# Changing a minibinder against a YbaK domain protein

The surface this binder covers is mostly loops and short stretches of helix, with a little strand, and it mixes aromatic side chains with charged ones. It belongs to a YbaK/aminoacyl-tRNA synthetase-associated domain-containing protein from the Patescibacteria group.

Target sequence: MLPAKIKNFLLKNKIKHDILKHKTVFTAYDLANTLKKKLNEVAKTLVIRVDKGHVLVVLPASHQVDFKALKKILKAKKIDIDRENVMVKLFKVKAGALSAIHGRLNKIPVYVDKSLTKAKKIVAQAGSFEESLHLTAKDFIKAVEGQLASFSKKK

Starting binder, 66 residues: GLTDENAEDFRNRARAILEHLRAQGGATEAEKERHLRHFLEEYSDQFDERADYDRLEAIVDELLAQ

Co-folded model of the target and the binder:
């Protein structure tokens, strides 16, 4: 089930969304397959270490991070995929349940890849392995206060 | 490439998958393997080296043998 904190946040901020119930999945690929959605309609979130800080990046499951492009956008000297468990400890979420909404709640910057806006609606995890958000890219960007940029490439 | 910190992160998340499945009343060995191998594939997307994949796969094999 989605955490009450996440549901209350969406209601308080008037984020239009649906909740999709599904069997337990732990990957964006399995989420897409279970819900019979295209990979480009499912969002995945990565934690990125940017010099001494962290950001979250959100991109379609059909894509991978273009680190050269992301580094330029962030004006960073060094970037790497970071350990999710640092954020898990700080946000007190279960390992693997971290979402971009947790980033918004904890004032971690969220970048959303422009390719995600090509789908009418997207599916995004939000702290549950059995329930997911289904909403427009516009409503998702509003929810996470996302900064749009182009930092992904097709796998 | 894959750092020691990335491999530790992968191990912790893979353990959390198994713990979540156990908390739901347990999963078959086939279900555990499917979930961990799917996670392996997704996690390895950002690493290009075969040695990186092999290291992550060894972690999966170790966890499934427990």
């Amino acid at each position: 089930m989605l955490p009450a904190k996440i549901k209350n946040f969406l209601l308080k901020n008037k984020i239009k969304h649906d909740i999709l119930k599904h069997k337990t999945v732990f990957t964006a690929y399995d989420l897409a397959n279970t819900l019979k959605k295209k990979l480009n309609e499912v969002a995945k979130t990565l934690v990125i270490r940017v010099d001494k800080g962290h950001v979250l990046v959100v991109l379609p499951a059909s894509h991978q991070v273009d680190f050269k492009a992301l580094k330029k956008i962030l004006k960073a000297k060094k970037i790497d995929i970071d350990r999710e468990n640092v954020m898990v400890k700080l946000f007190k979420v279960k390992a693997g349940a971290l979402s971009a909404i947790h980033g918004r709640l904890n004032k971690i910057p969220v970048y959303v890849d422009k390719s995600l806006t090509k789908a009418k609606k997207i599916v995004a995890q939000a702290g549950s392995f059995e329930e997911s958000l289904h909403l427009t890219a516009k409503d998702f960007i509003k929810a996470v206060e996302g900064q749009l940029a182009s930092f992904s490439k097709k796998k | 490439g894959l750092t020691d910190e990335n491999a530790e992160d992968f191990r912790n998340r893979a353990r959390a998958i198994l713990e979540h499945l156990r908390a739901q009343g347990g999963a078959t060995e086939a279900e555990k393997e499917r979930h961990l191998r799917h996670f392996l594939e997704e996690y390895s997307d950002q690493f290009d080296e075969r040695a990186d994949y092999d290291r992550l796969e060894a972690i999966v094999d170790e966890l499934l043998a427990q």

Every structure and binding effect here is predicted by computer, not measured in a lab. Each round makes one change to the reference, the best design so far, which at first is the starting binder.

1. Does L21F gain or lose affinity against the reference? It is predicted to lose a great deal. Leu21, in the binder's first helix, rests against the target's Phe26, and the new phenylalanine does too. The contacts don't explain the drop, though a rigid ring may be too bulky here.

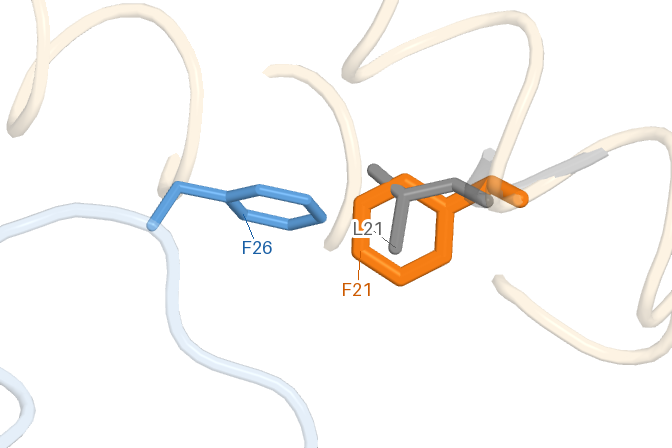
L21F beside the target's Phe26, with the old side chain gray, the new one orange and target residues blue. In every panel, a dashed line is a polar contact in that particular model; a bond that most other predictions lack is treated as absent in the text.

2. What's the verdict on E42Q? Detrimental, in the prediction. Glu42, in the binder's second helix, lies against the target's Thr27 and Ala28 and hydrogen-bonds to the Ala28 backbone. Glutamine keeps the bond but no longer packs against Ala28. A charged carboxylate may be a better partner for that backbone than a neutral amide.

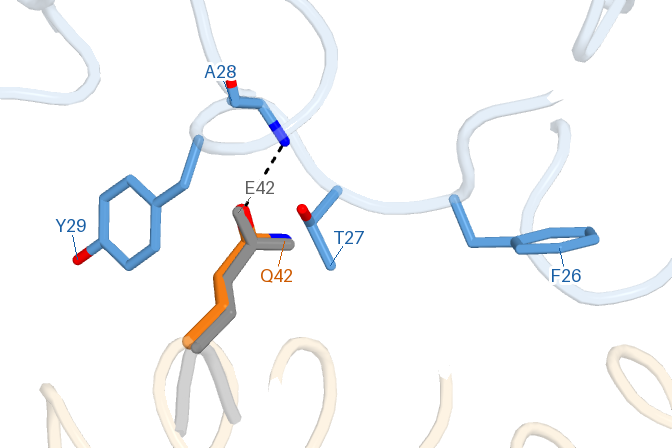
E42Q with target residues Phe26, Thr27, Ala28 and Tyr29.

3. Does R13L help or hurt binding? Neither, the model says. The binder's Arg13, in the first helix, forms a salt bridge with the target's Glu84. Leucine gives that up but still touches Glu84 and adds Ala95, so nonpolar contact may offset the lost charge pair.

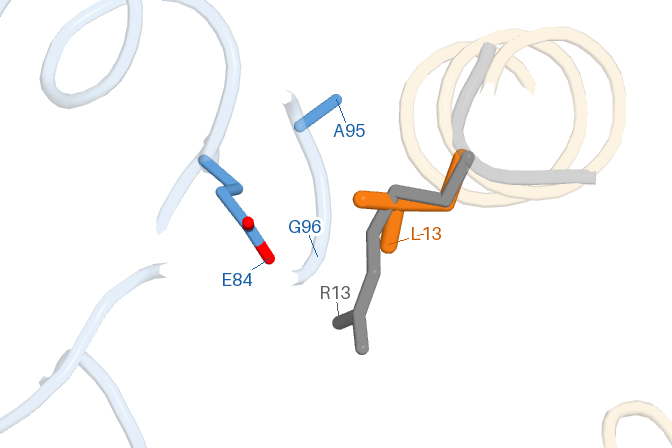
R13L near the target's Glu84, Ala95 and Gly96.

4. If we introduce E5D, should the binder improve? No, expect no meaningful change. Glu5, early in the binder's first helix, leans on the target's Arg83. The shorter aspartate keeps that contact and adds a salt bridge to the target's Arg49, with no evident benefit.

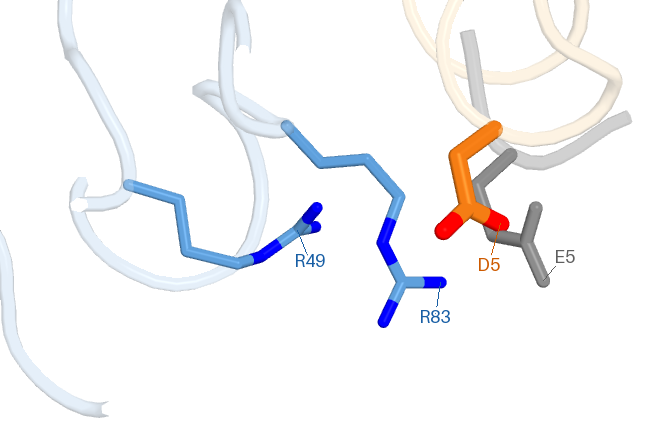
E5D with the target's Arg49 and Arg83.

5. Would L21Q bind more weakly or more strongly than the reference? More weakly, by prediction. Glutamine still meets the target's Phe26, but offers the ring a polar amide. Together with round 1, this suggests that binder position 21 needs both leucine's greasiness and its shape.

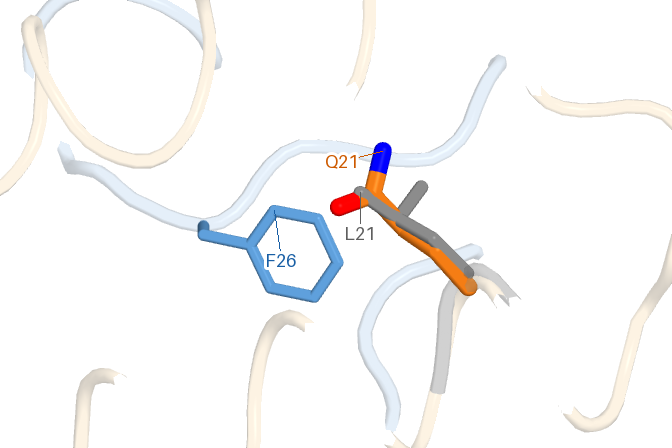
L21Q next to the target's Phe26.

6. Could D9N cost the binder some grip? Yes, the modelled grip loosens. Asp9, in the binder's first helix, contacts the target's Arg83 and hydrogen-bonds to the backbone of Glu84 and Asn85. Asparagine instead bonds to the target's Asp82 and lies against Asn85. The binder's Tyr43 also picks up Asp82, while its Gln46 lets go of the target's Gln64 and Val65. The trade apparently doesn't pay, and the starting binder remains the reference.

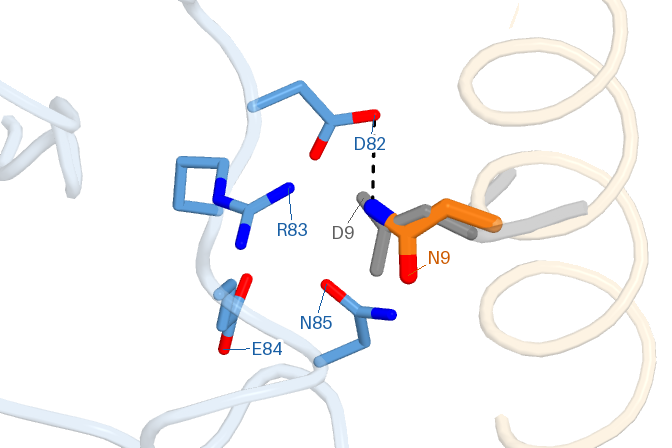
D9N alongside target residues Asp82, Arg83, Glu84 and Asn85.

7. Is affinity gained or lost with F39Y? Neither, as computed. Phe39, in the binder's second helix, sits against the target's Thr27, which tyrosine only grazes. Close contact there seems to matter little.

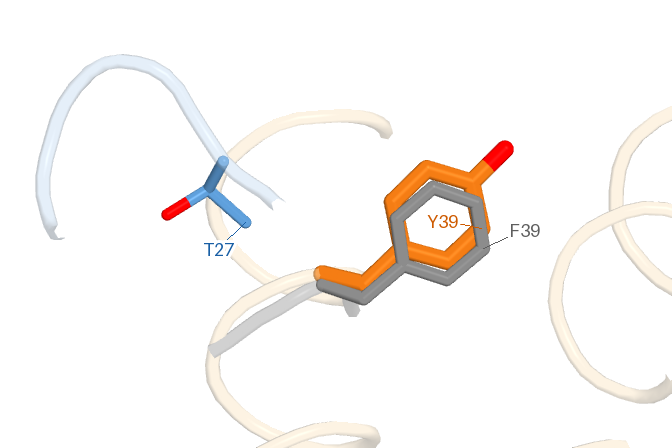
F39Y and the target's Thr27.

8. And the verdict on Q46H? Predicted to be beneficial. Gln46, at the end of the binder's second helix, touches the target's Leu46, Gln64 and Ile81 and hydrogen-bonds to the Val65 backbone. Histidine keeps only the hydrophobic partners, Leu46 and Ile81. Its flat ring may fit them better than a flexible amide does. Q46H is carried forward as the new reference.

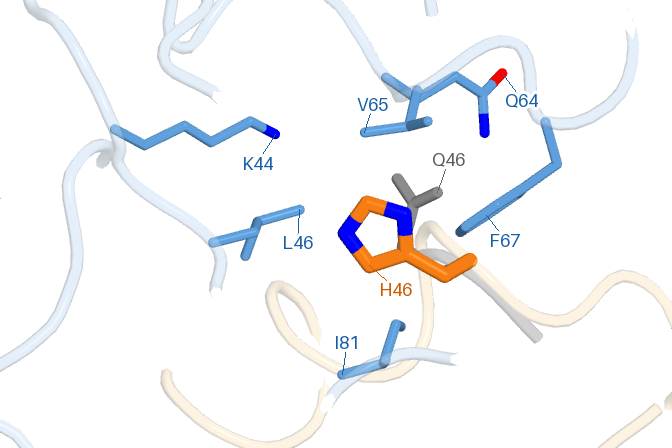
Q46H among the target's Lys44, Leu46, Gln64, Val65, Phe67 and Ile81.

9. With His46 in the binder, does D9N hurt or help? The prediction is that it helps. In this reference, the binder's Asp9 sits close to the like charge of the target's Glu84. Asparagine removes that charge and hydrogen-bonds to the target's Asn85 and Asp82 backbone, while the binder's Tyr43 again engages Asp82. Relieved repulsion and the Asn85 bond may explain the reversal from round 6. The reference is now D9N/Q46H.

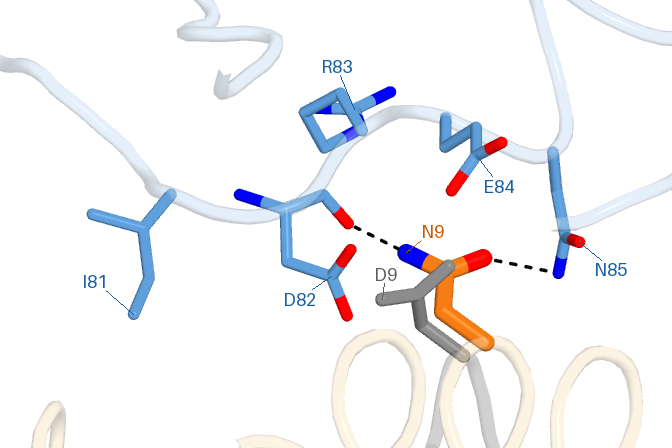
D9N with the target stretch from Ile81 to Asn85.

10. Should we expect an improvement from F39W? No, expect a decline. Tryptophan, like the binder's Phe39 in this reference, hardly reaches the target's Thr27. Elsewhere, the binder's Phe47 loses contact with the target's Ile81, so the larger ring may be disturbing the fit indirectly.

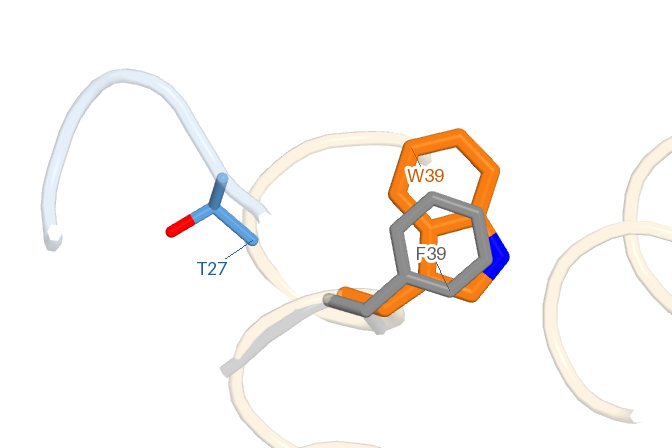
F39W near the target's Thr27.

11. Would D45N make binding weaker or stronger? Weaker, the model predicts. Asp45, in the binder's second helix, forms a salt bridge with the target's Lys155. Asparagine stays in contact but has no charge to pair, which probably accounts for the loss. The binder's Phe47 also slips off the target's Ile81.

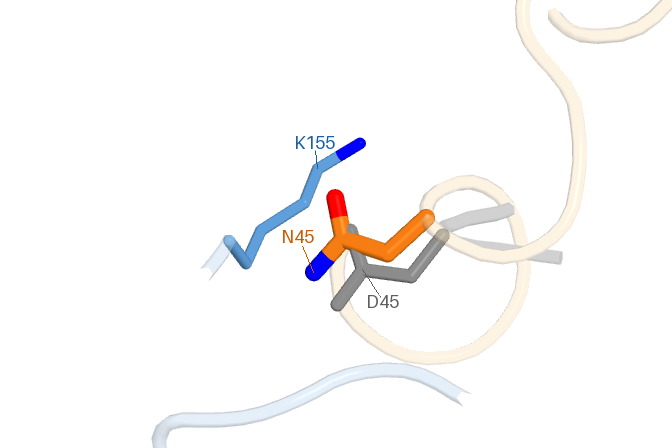
D45N beside the target's Lys155.

12. Could N12M loosen the binder's hold? No, the computed hold stays about as before. Asn12, in the binder's first helix, hydrogen-bonds to the target's Asn85. Methionine drops the bond but lies across Asn85 and Ala95, apparently an even exchange.

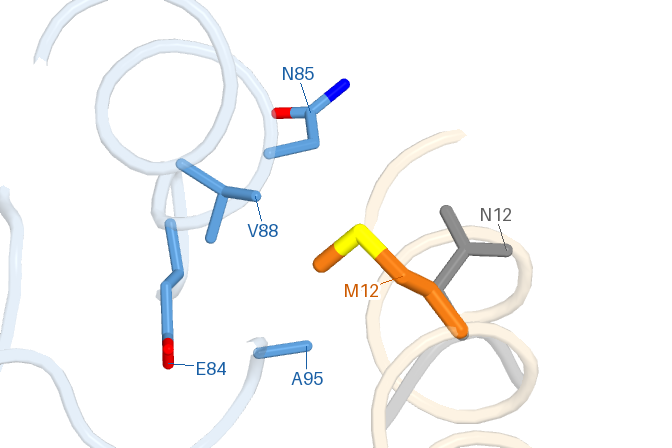
N12M with the target's Glu84, Asn85, Val88 and Ala95.

13. Does F10H lose affinity or gain it? A large loss is predicted, and the model cannot place this binder on the target with confidence. Phe10, in the binder's first helix, only brushes the target's Asp82, so direct contact explains little. It may instead support the binder's own fold, which a more polar ring could unsettle.

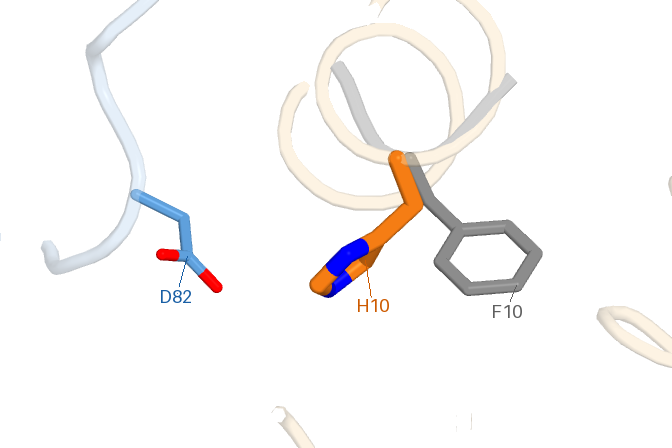
F10H and the target's Asp82.

14. What's the verdict on E42L? Strongly detrimental, as modelled. Leucine still rests on the target's Thr27, but its side chain cannot make the hydrogen bond from the binder's Glu42 to the target's Ala28 backbone. The binder's His46 also leaves the target's Leu46. Glutamine kept the bond and cost less against its own reference, which suggests the bond matters.

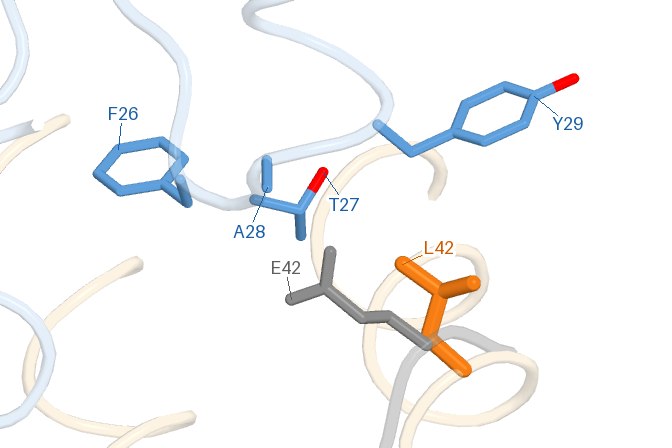
E42L with target residues Phe26, Thr27, Ala28 and Tyr29.

15. Is E5G a help or a hindrance? Neither, by prediction. In this reference, the binder's Glu5 forms a salt bridge with the target's Arg83. Glycine has no side chain and makes only glancing contact, so that charge pair seems dispensable.

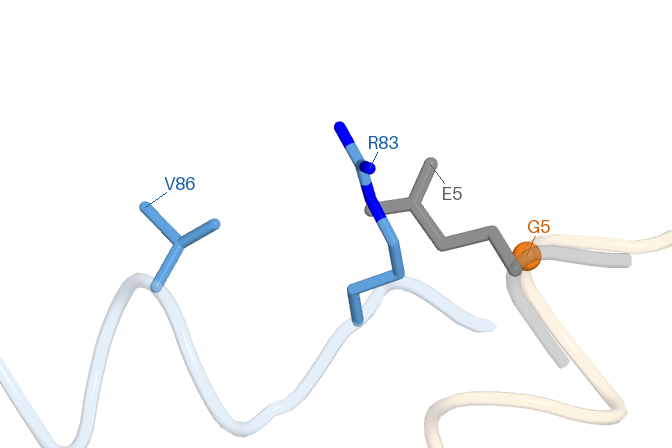
E5G near the target's Arg83 and Val86.

16. If we introduce E5D into this reference, should binding improve? No, expect much the same. Aspartate preserves both the packing and the salt bridge that the binder's Glu5 makes with the target's Arg83. As in round 4, the length of the acid makes little difference.

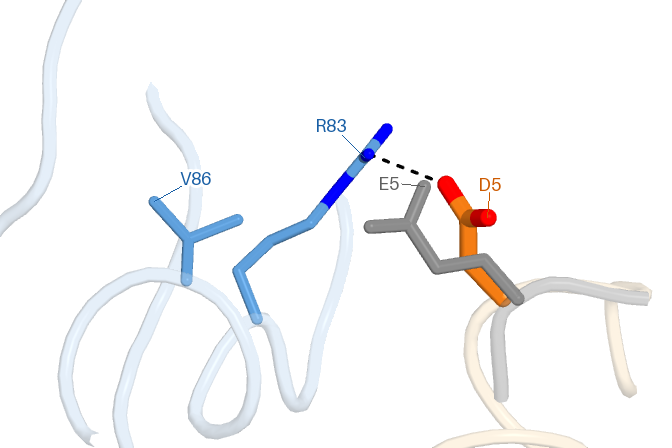
E5D with the target's Arg83 and Val86.

The best design overall is D9N/Q46H, which has a confidently modelled interface and is predicted to bind better than the starting binder.

Its sequence: GLTDENAENFRNRARAILEHLRAQGGATEAEKERHLRHFLEEYSDHFDERADYDRLEAIVDELLAQ

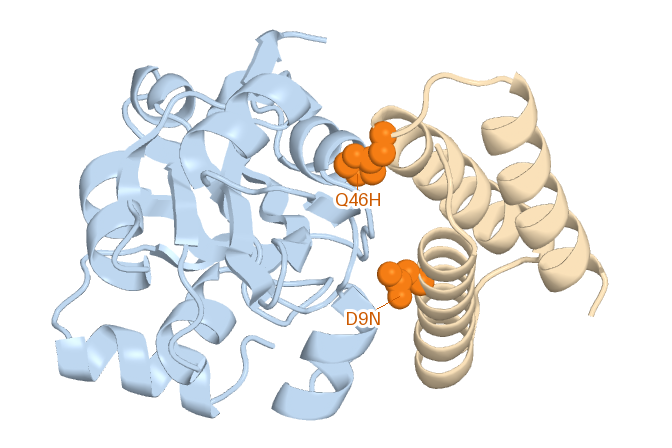
The whole final complex, with the target pale blue, the binder pale orange and the side chains that differ from the start as orange spheres.

So what does this target want? The predictions favor leucine at binder position 21, against the target's Phe26, and histidine at 46, against the target's Leu46 and Ile81. They favor acids in the binder's second helix: Glu42 to hydrogen-bond with the target's Ala28 backbone, and Asp45 to pair with its Lys155. Beside the target's acidic Asp82 and Glu84, they favor a neutral asparagine at binder position 9, though only with His46 present.

The predictions also argue for keeping the binder's Phe10, and for avoiding tryptophan at 39, phenylalanine or glutamine at 21, and uncharged replacements at 42 or 45. Binder positions 5, 12 and 13 tolerate the changes tried, so some salt bridges and hydrogen bonds in the model appear far more replaceable than others.